A binder at this site on holo-[acyl-carrier-protein] synthase from Bacillales has a mixed surface to satisfy. Nonpolar side chains lie among acidic and basic ones across loops, strands and parts of helices, so covering the greasy patches risks burying polar groups that then need partners in place of water.

The target sequence: MIVGIGIDLVEMQRIKEMIEKQPKFLDRILTENEMTVFHSLSKKRQVEFLAGRFAAKEACSKAFGTGIGKEISFQDIEILNDEKGKPILKVDFPYIAHISITHTEHYAAAQVVFEEIR

The starting nanobody (VHH): QLQLVESGGGLVQPGGSLRLSCEASGFTKSKYRAYWYRQAPGKQRELVAFITKRGRIKYADSVKGRFTISRDNAKNTVYLQMNSLRPEDTAIYYCVTMQYENFERKVYWGKGTPVTVSS

Structure prediction before any mutation:
């Protein structure tokens, strides 16, 4: 049974500025494992990666029904690609998570669906 | 491998208290996420409370203010303190956790501990 759905859209330019002007915020958004992947990428790919992960984590918050903050942290959510390049969303919450991430030149989008644990 | 064992259930009068325990074994040391579910006779299983690896806690509205979840990492044990119990809290209570290994999600359920709230 589906218990929540969330979608988020993020401007690439906003993320580019965040990387340049607010490096501490990267530590709040990305997990240690995600940060390792981030630093292995070219600057262009870094923007795409962070935009996708930020959109995905915001979509998680919407699917959960609360904003990022006291009850949900960016660090409670981790998205890494499997060996086929598919993003796999790992959550600390009692839900089965499904995710899709896409981007254009100017935007990244993510959709998250939560199901009950069976 | 990983096993969860609930304890502390029993028969209690309305207004009473019980403390449930969930002990994890075969788990690599460290914090683990724990979820308490319950299932009353003839009803669907419902989430009661959870605690994340980082210590974030959430309760179902029906138990908020009456139940408290806590964790003792040294004992690999999670507790559910249930106060002001009502007949509608009667259910089998399950401890649940989830792990990710090599992008595979694995869900582990305890066998459950029965709680009966009756006069």
């Amino acid at each position: 049974m589906i218990v929540g759905i969330g979608i988020d859209l993020v401007e690439m330019q906003r993320i580019k500025e965040m990387i340049e002007k607010q490096p501490k915020f990267l530590d709040r958004i990305l997990t240690e494992n995600e940060m390792t992947v981030f630093h292995s990428l070219s600057k262009k790919r870094q923007v795409e990666f962070l935009a996708g992960r930020f959109a995905a984590k915001e979509a998680c918050s919407k699917a959960f029904g609360t904003g990022i903050g006291k009850e949900i942290s960016f660090q409670d959510i981790e998205i890494l690609n499997d060996e086929k390049g598919k993003p796999i969303l790992k959550v600390d919450f009692p839900y089965i998570a499904h995710i899709s991430i896409t981007h254009t030149e100017h935007y990244a989008a993510a959709q998250v669906v939560f199901e009950e644990i069976r | 491998q990983l096993q969860l064992v609930e304890s502390g259930g029993g028969l209690v009068q309305p207004g009473g208290s019980l403390r449930l325990s969930c002990e994890a074994s075969g788990f690599t040391k460290s914090k683990y996420r724990a979820y308490w579910y319950r299932q009353a006779p003839g009803k669907q299983r419902e989430l009661v409370a959870f605690i994340t690896k980082r210590g974030r806690i959430k309760y179902a509205d029906s138990v908020k203010g009456r139940f408290t979840i806590s964790r003792d990492n040294a004992k690999n044990t999670v507790y559910l303190q249930m106060n002001s119990l009502r007949p509608e809290d009667t259910a089998i209570y399950y401890c649940v956790t989830m792990q990710y290994e090599n992008f595979e999600r694995k869900v582990y359920w305890g066998k459950g501990t029965p709680v009966t709230v009756s006069s």

Numbering runs sequentially along each chain and follows no antibody scheme. Target residues are always labelled as such, and all others belong to the binder. Every structure and every effect on binding described here was computed, not measured. Each variant was compared with the parent sequence, meaning the best design up to that point, and its mutations were carried forward only where stated.

The first variant was Phe50Val/Tyr100Thr/Phe103Pro. In CDR2, Phe50 had rested on target Phe93 and Pro94. In CDR3, Tyr100 had lain against target Lys90 and hydrogen-bonded to the backbone of target Val91, while Phe103 had covered target Leu80, Asn81, Asp82, Ile88 and Lys90. Predicted binding was far weaker, and no reliable model of the complex emerged. Removing three aromatic rings probably cost much of the buried surface, although no single mutation could be blamed.

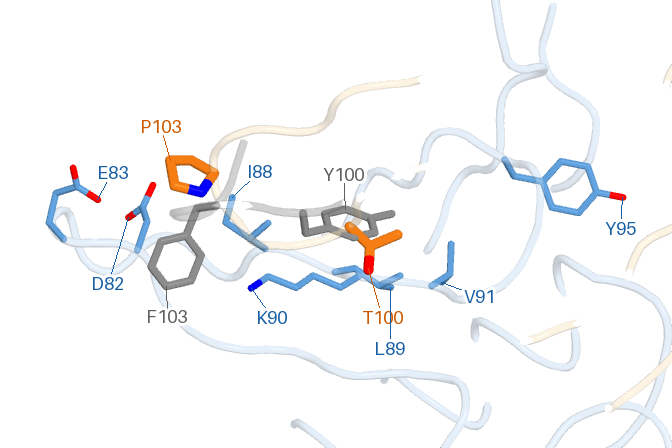
Phe103Pro and Tyr100Thr laid onto the parent's pose, with old side chains in gray, new ones in orange, and target residues including Asp82, Ile88 and Lys90 in blue. These views use one predicted model apiece and draw its polar contacts as dashes; a bond that most other predictions lack is treated as absent in the text.

Arg33Gly/Met98Arg/Tyr100Trp changed a CDR1 arginine that had formed a salt bridge with target Asp92, a CDR3 methionine that had grazed target Val91, Phe93, Tyr95 and Ile117, and the tyrosine on target Lys90. The variant was a poorer predicted binder. Arg98 hydrogen-bonded to the backbone of target Val91, Phe93 and Tyr95, and Trp100 met target Ile88 and Lys90. Gly33 hardly reached target Asp92, however, and Tyr35 lost its bond to target Phe93 and its contact with target Ile117. The cost could not be divided among the three mutations.

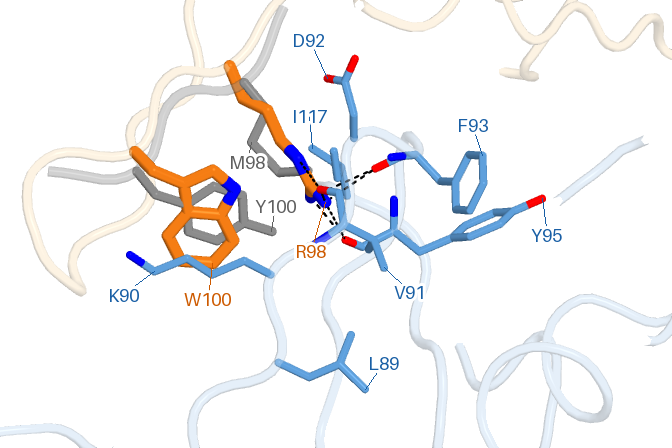
Met98Arg and Tyr100Trp beside target Lys90, Val91, Phe93 and Tyr95.

Asn102Gly removed a CDR3 side chain that had made no consistent contact with the target. Predicted affinity was essentially unchanged, and the mutation was not kept. Gly102 hydrogen-bonded to target Lys90 through its backbone, and the asparagine side chain appeared to contribute little.

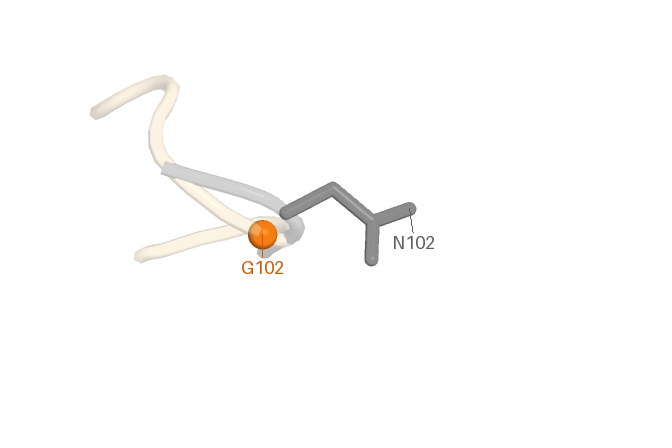
Asn102Gly, with no target residue near enough to be drawn.

Tyr35Leu/Phe103Arg/Arg105Phe spanned CDR1 and CDR3. Tyr35 had hydrogen-bonded to the backbone of target Asp92 and Phe93 and touched target Phe93, Pro94 and Ile117. Phe103 had covered the patch around target Leu80 and Ile88, and Arg105 had leaned on target Ile96. The combination was computed to be strongly unfavorable, and the binder could not be placed with confidence. Leucine lacks the tyrosine hydroxyl and arginine brings charge to a partly nonpolar patch, but these remained only possible causes.

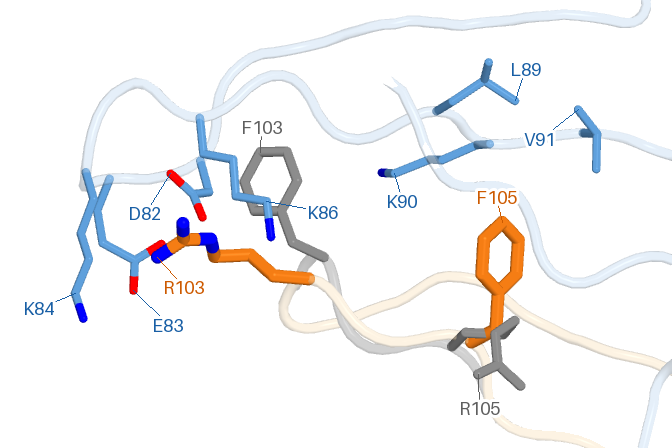
Phe103Arg and Arg105Phe laid onto the parent's pose, near target Asp82, Glu83, Lys90 and Val91.

Tyr100Val altered only the residue that had lain along target Lys90 and bonded to the backbone of target Val91. Predicted affinity was much lower, with no dependable binding geometry. A short, branched side chain presumably could neither cover the lysine's hydrocarbon stem nor reach the backbone beyond it.

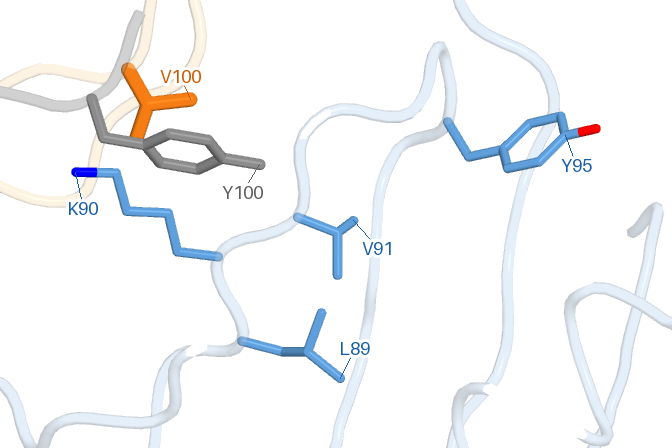
Tyr100Val beside target Leu89, Lys90, Val91 and Tyr95.

Lys53His replaced a CDR2 lysine that had pressed against target Asp92 and hydrogen-bonded to it through the binder backbone. The modelled interaction got weaker. His53 kept the bond but lost the packing, while new hydrogen bonds ran from Thr52 to target Asp92 and from Arg105 to the backbone of target Ala97. A flexible, positive side chain probably suited the aspartate better than a mostly neutral ring.

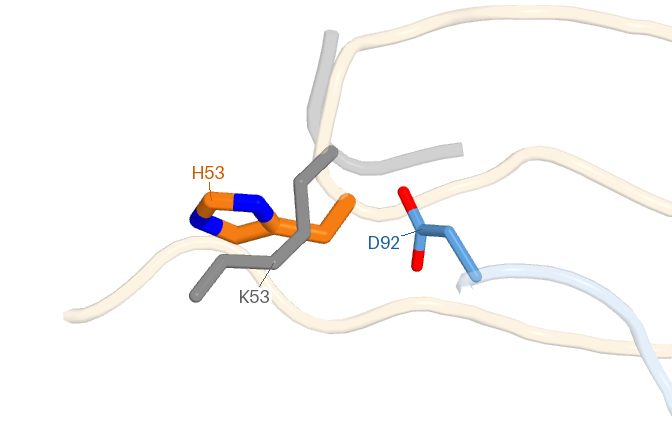
Lys53His beside target Asp92.

Tyr100Glu put an acid in place of the ring that had contacted target Lys90 and Val91. The variant was a far poorer predicted binder, and its placement was uncertain. A carboxylate can pair with lysine, but any such attraction apparently fell short of replacing a broad aromatic face.

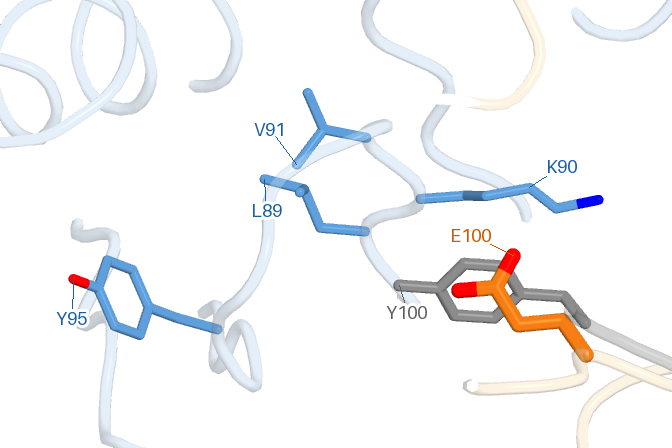
Tyr100Glu with target Leu89, Lys90, Val91 and Tyr95.

Tyr100Asp exchanged the same tyrosine, with its contacts to target Lys90 and Val91, for a shorter acid. Predicted binding was again much weaker. Asp100 touched target Lys90 but made no bond to target Val91, and Tyr35 lost its bond to target Phe93. New contacts elsewhere, including a salt bridge from Lys58 to target Glu71, did not compensate. Together, the two acids suggested that covering this lysine mattered more than matching its charge.

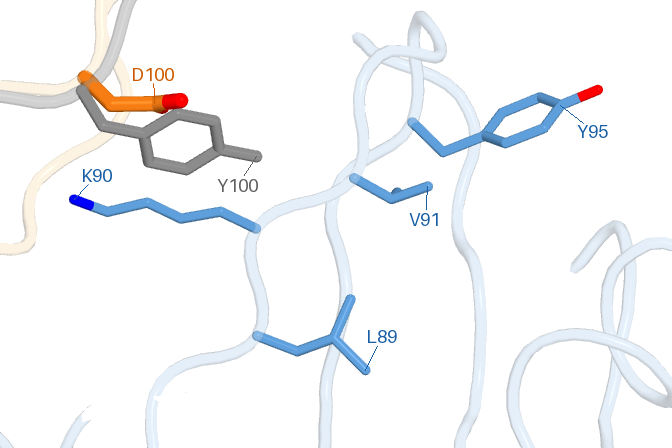
Tyr100Asp near target Leu89, Lys90, Val91 and Tyr95.

Val107Asn introduced an amide late in CDR3, where valine had touched target Ile117. The mutation was computed to be favorable and entered the parent sequence. Asn107 still met target Ile117, now joined by Tyr37, and Arg105 left target Ile96 to hydrogen-bond with the backbone of target Val91 and Phe93. The benefit was plausibly indirect, arising from how the neighboring side chains settled.

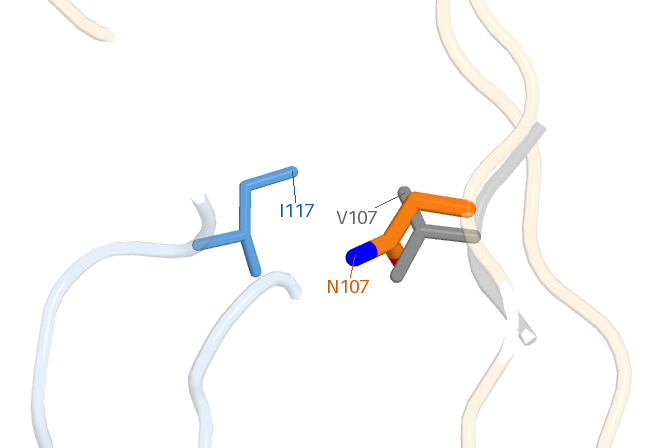
Val107Asn beside target Ile117.

Met98Arg was then tried alone, at a methionine that had only brushed target Val91 and Asp92. Predicted affinity was far lower. Arg98 bonded to the backbone of target Phe93 and Tyr95, while Arg105 lost its bonds to the backbone of target Val91, Phe93 and Tyr95. The two arginines seemed to compete for one stretch of carbonyl groups, so the new bonds came at the expense of existing ones.

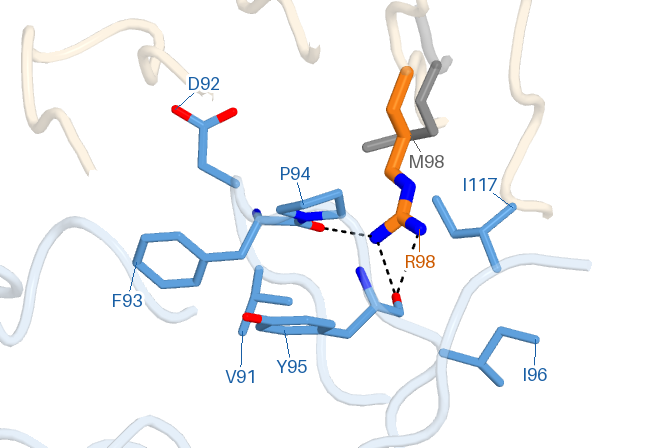
Met98Arg with the target stretch from Val91 to Ile96 and target Ile117.

Arg105Ile substituted a branched hydrocarbon for the arginine that had bonded to the backbone of target Val91, Phe93 and Tyr95. The modelled interaction got much weaker. Ile105 settled against target Ile96, and the losses spread to the bond between Tyr35 and target Asp92 and the contact between Phe103 and target Lys90. Nonpolar contact was apparently a poor substitute for a side chain able to donate hydrogen bonds.

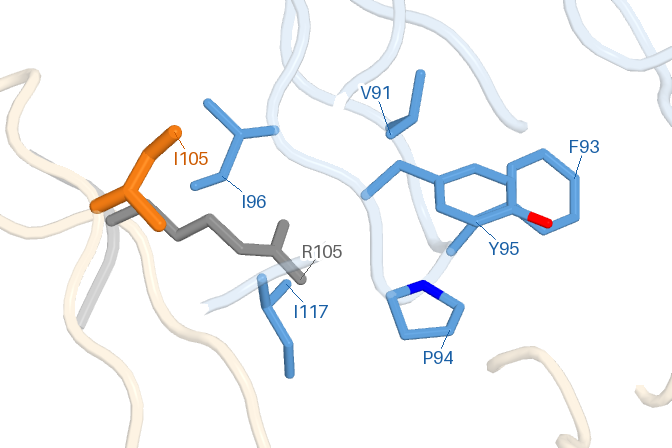
Arg105Ile near target Val91, Phe93, Tyr95 and Ile96.

Glu101Ser/Asn102Gly/Arg105Ser shortened three CDR3 residues. Glu101 had lacked a regular partner, the backbone of Asn102 had by now bonded to target Lys90, and Arg105 had held the target backbone. The set was computed to be unfavorable. Gly102 preserved its bond, but neither serine engaged the target consistently. Since Asn102Gly had earlier been neutral, loss of the arginine was the likeliest cause.

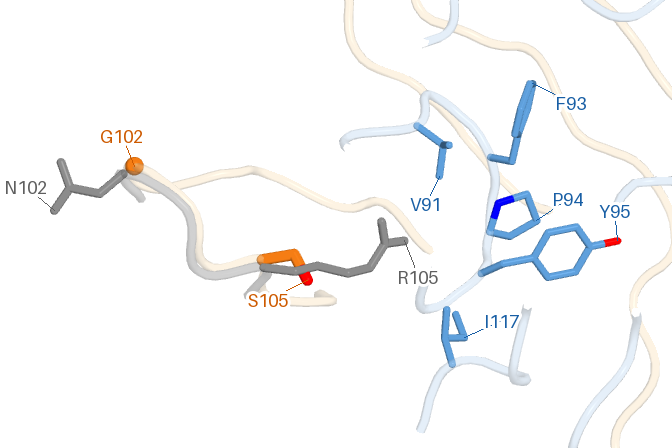
Arg105Ser and Asn102Gly with target Val91, Phe93, Pro94 and Tyr95.

Tyr100Trp, this time alone, enlarged the ring that had rested on target Lys90 and bonded to the backbone of target Val91. Predicted binding was stronger, and Trp100 joined Asn107 in the parent sequence. The indole stayed on target Lys90 without the backbone bond, and Arg56 gained a contact with target Phe93. A wider aromatic face probably covered the lysine stem more effectively. The result also suggested that Arg33Gly/Met98Arg/Tyr100Trp had been held back by one or both of its other mutations.

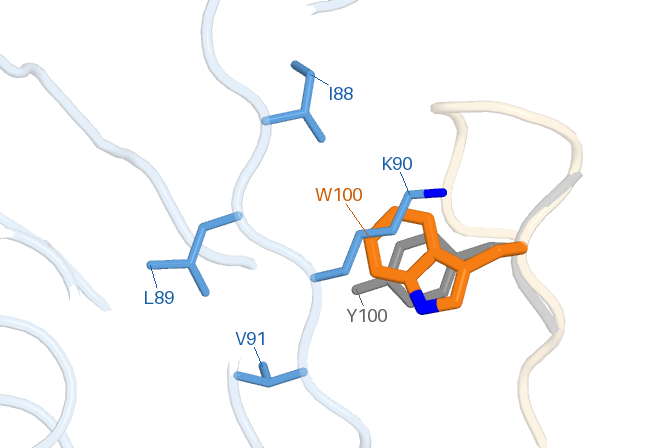
Tyr100Trp beside target Ile88, Leu89, Lys90 and Val91.

In Thr52Tyr/Lys53Arg/Phe103His, the threonine had touched target Asp92 and Phe93, the lysine had engaged target Asp92, and the phenylalanine had spanned the patch around target Leu80 and Ile88. This was a much poorer predicted binder. Arg53 reproduced the lysine's contacts, but Tyr52 retained only target Phe93, and His103 only target Asp82 and Ile88. Nearby Arg54 and Arg56 also lost contacts. Either extra bulk in CDR2 or the smaller, more polar ring at position 103 could have been responsible.

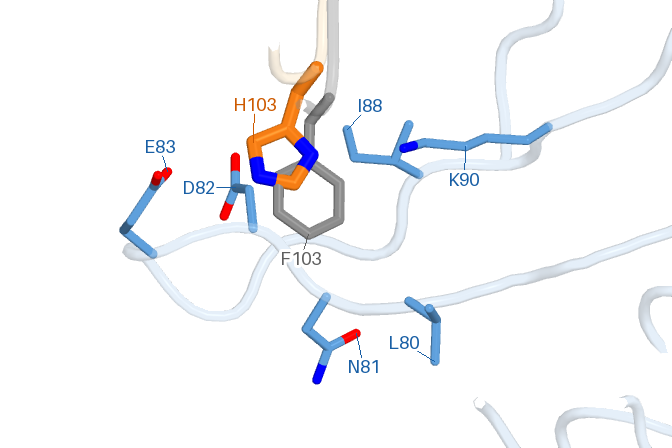
Phe103His against target Leu80, Asn81, Asp82, Ile88 and Lys90.

Lys58Phe/Trp100His/Phe103Glu changed a CDR2 lysine that had skimmed target Phe64, along with the two CDR3 rings on target Lys90 and the adjoining patch. Predicted affinity was much lower. Phe58 made only marginal contact with target Phe64, His100 remained on target Lys90, and Glu103 found no lasting partner. Repulsion between Glu103 and target Asp82 was a reasonable explanation, although the smaller ring at position 100 may have contributed.

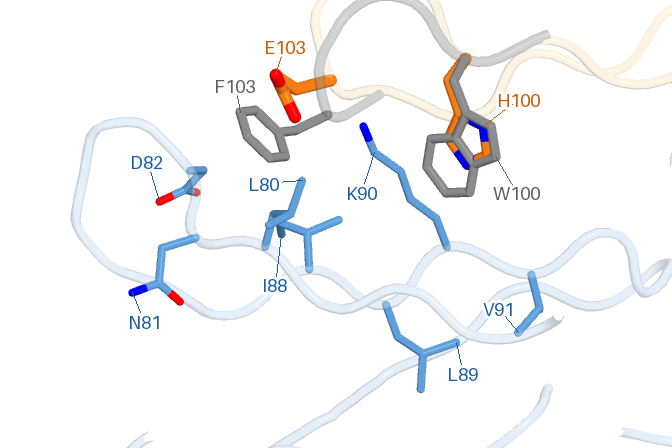
Phe103Glu and Trp100His with target Leu80, Asp82, Ile88 and Lys90.

Arg105Leu replaced the arginine that, in this parent sequence, had bonded to the backbone of target Val91 and Phe93. The mutation was computed to be highly unfavorable. Leu105 scarcely reached target Tyr95, and extra packing by Met98 and Trp100 did not make up the difference. As with isoleucine and serine, the likely deficit was a long side chain that could donate hydrogen bonds to the target backbone.

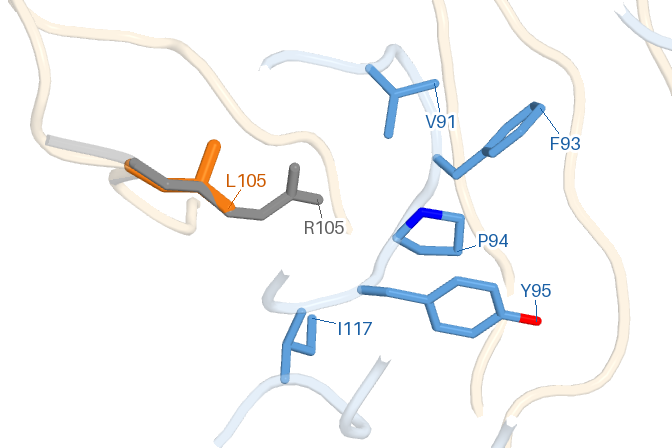
Arg105Leu near target Val91, Phe93, Pro94 and Tyr95.

Arg33Ala/Arg56Tyr/Lys58Arg changed three basic residues. Arg33 had formed a salt bridge with target Asp92. Arg56, in CDR2, had paired with target Asp76, touched target Phe93, and hydrogen-bonded to target Ser73 and the backbone of target Lys70. Lys58 had only grazed target Phe64. The modelled interaction got stronger, and all three mutations passed into the parent sequence.

Ala33 still touched target Asp92, and Tyr56 lay against target Phe64 and Glu71. Arg58 packed against target Phe64 and hydrogen-bonded both to its backbone and to target Tyr95. Tyr35 and Arg54 gained bonds to target Phe93 and Ser73, respectively, although Arg105 lost its bond to target Val91. Closer engagement of target Phe64 may have outweighed the two surrendered salt bridges, but none of these mutations was tested alone.

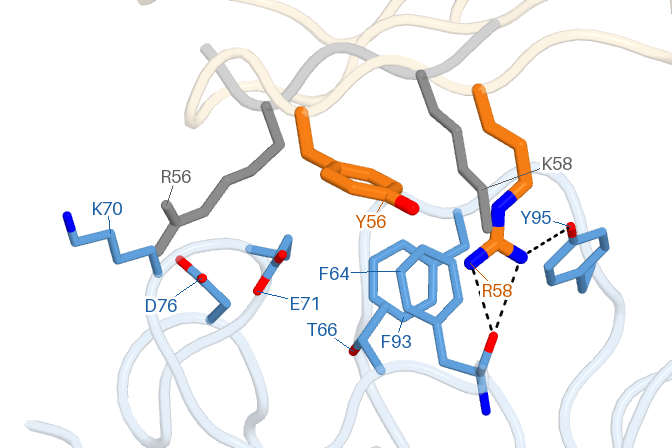
Arg56Tyr and Lys58Arg among target Phe64, Glu71, Asp76 and Tyr95.

Phe50Leu put an aliphatic side chain where the ring had contacted target Phe64 and Pro94. Predicted binding was weaker. Leu50 touched target Phe93 and Pro94 but not target Phe64, and the bonds just gained by Tyr35 and Arg54 disappeared, as did that between Arg58 and target Tyr95. The phenyl ring probably bridged two parts of the site and helped to position its neighbors.

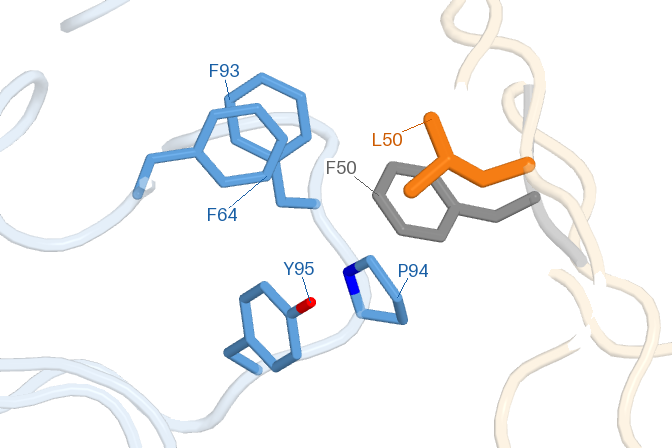
Phe50Leu beside target Phe64, Phe93, Pro94 and Tyr95.

Tyr35Phe/Met98Ile/Trp100Met altered the tyrosine bonded to the backbone of target Asp92 and Phe93, the methionine lying loosely by target Val91 and Asp92, and the tryptophan that now covered target Ile88 and Lys90 and bonded to the backbone of target Val91. Predicted affinity was lower. Phe35 packed along the target loop without hydrogen bonds, Ile98 touched target Asp92, and Met100 retained only target Lys90. Loss of the hydroxyl, the indole or both probably accounted for the decline.

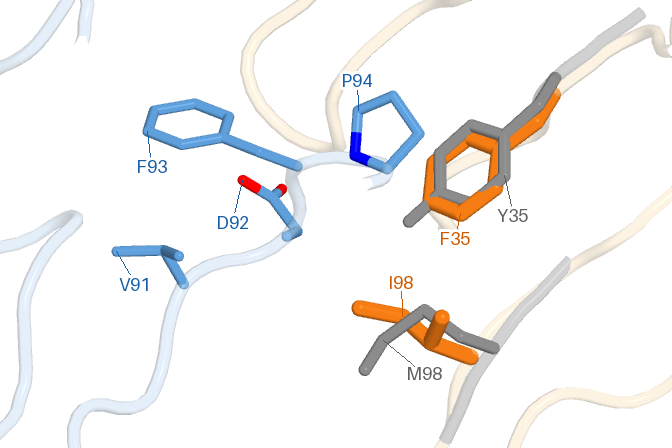
Tyr35Phe and Met98Ile with target Val91, Asp92, Phe93 and Pro94.

The best design overall carried Arg33Ala/Arg56Tyr/Lys58Arg/Tyr100Trp/Val107Asn. It was a far better predicted binder than the starting nanobody, and its interface was modelled with confidence.

Its sequence: QLQLVESGGGLVQPGGSLRLSCEASGFTKSKYAAYWYRQAPGKQRELVAFITKRGYIRYADSVKGRFTISRDNAKNTVYLQMNSLRPEDTAIYYCVTMQWENFERKNYWGKGTPVTVSS

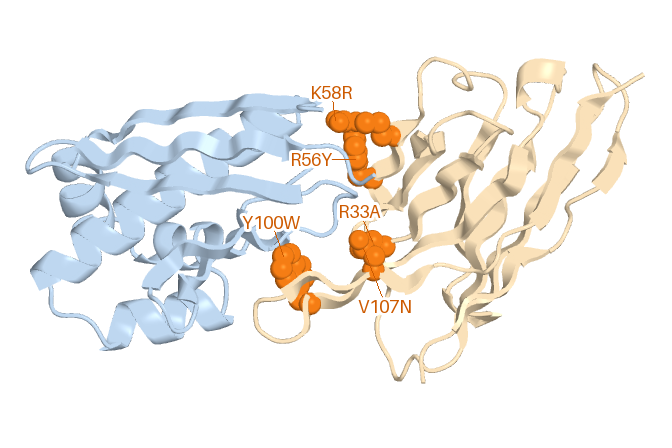
The whole final complex, with the target in pale blue, the binder in pale orange, and the side chains that differ from the start as orange spheres.

The predictions favored aromatic cover of this target's side chains combined with hydrogen bonds to its loop backbone. The clearest preferences lay in CDR3. Position 100 did best with a large aromatic over target Ile88 and Lys90, tryptophan ahead of tyrosine, and position 105 with an arginine directed at the backbone around target Phe93. Asparagine was preferred to valine at 107, possibly because it helped that arginine into place. Phe103 on the patch around target Leu80 and Tyr35 on the backbone of target Asp92 and Phe93 also appeared to carry the interface, although both were changed only alongside other residues.

In CDR2, the predictions favored phenylalanine at 50 between target Phe64 and Pro94, and lysine over histidine at 53 beside target Asp92. Tyr56 and Arg58, both against target Phe64, were favored as a set with Ala33. The changes to avoid, judged by predicted binding, were small or acidic residues at 100, aliphatic residues at 105, an arginine at 98 that could compete with Arg105, and, less certainly, charged or more polar replacements for Phe103.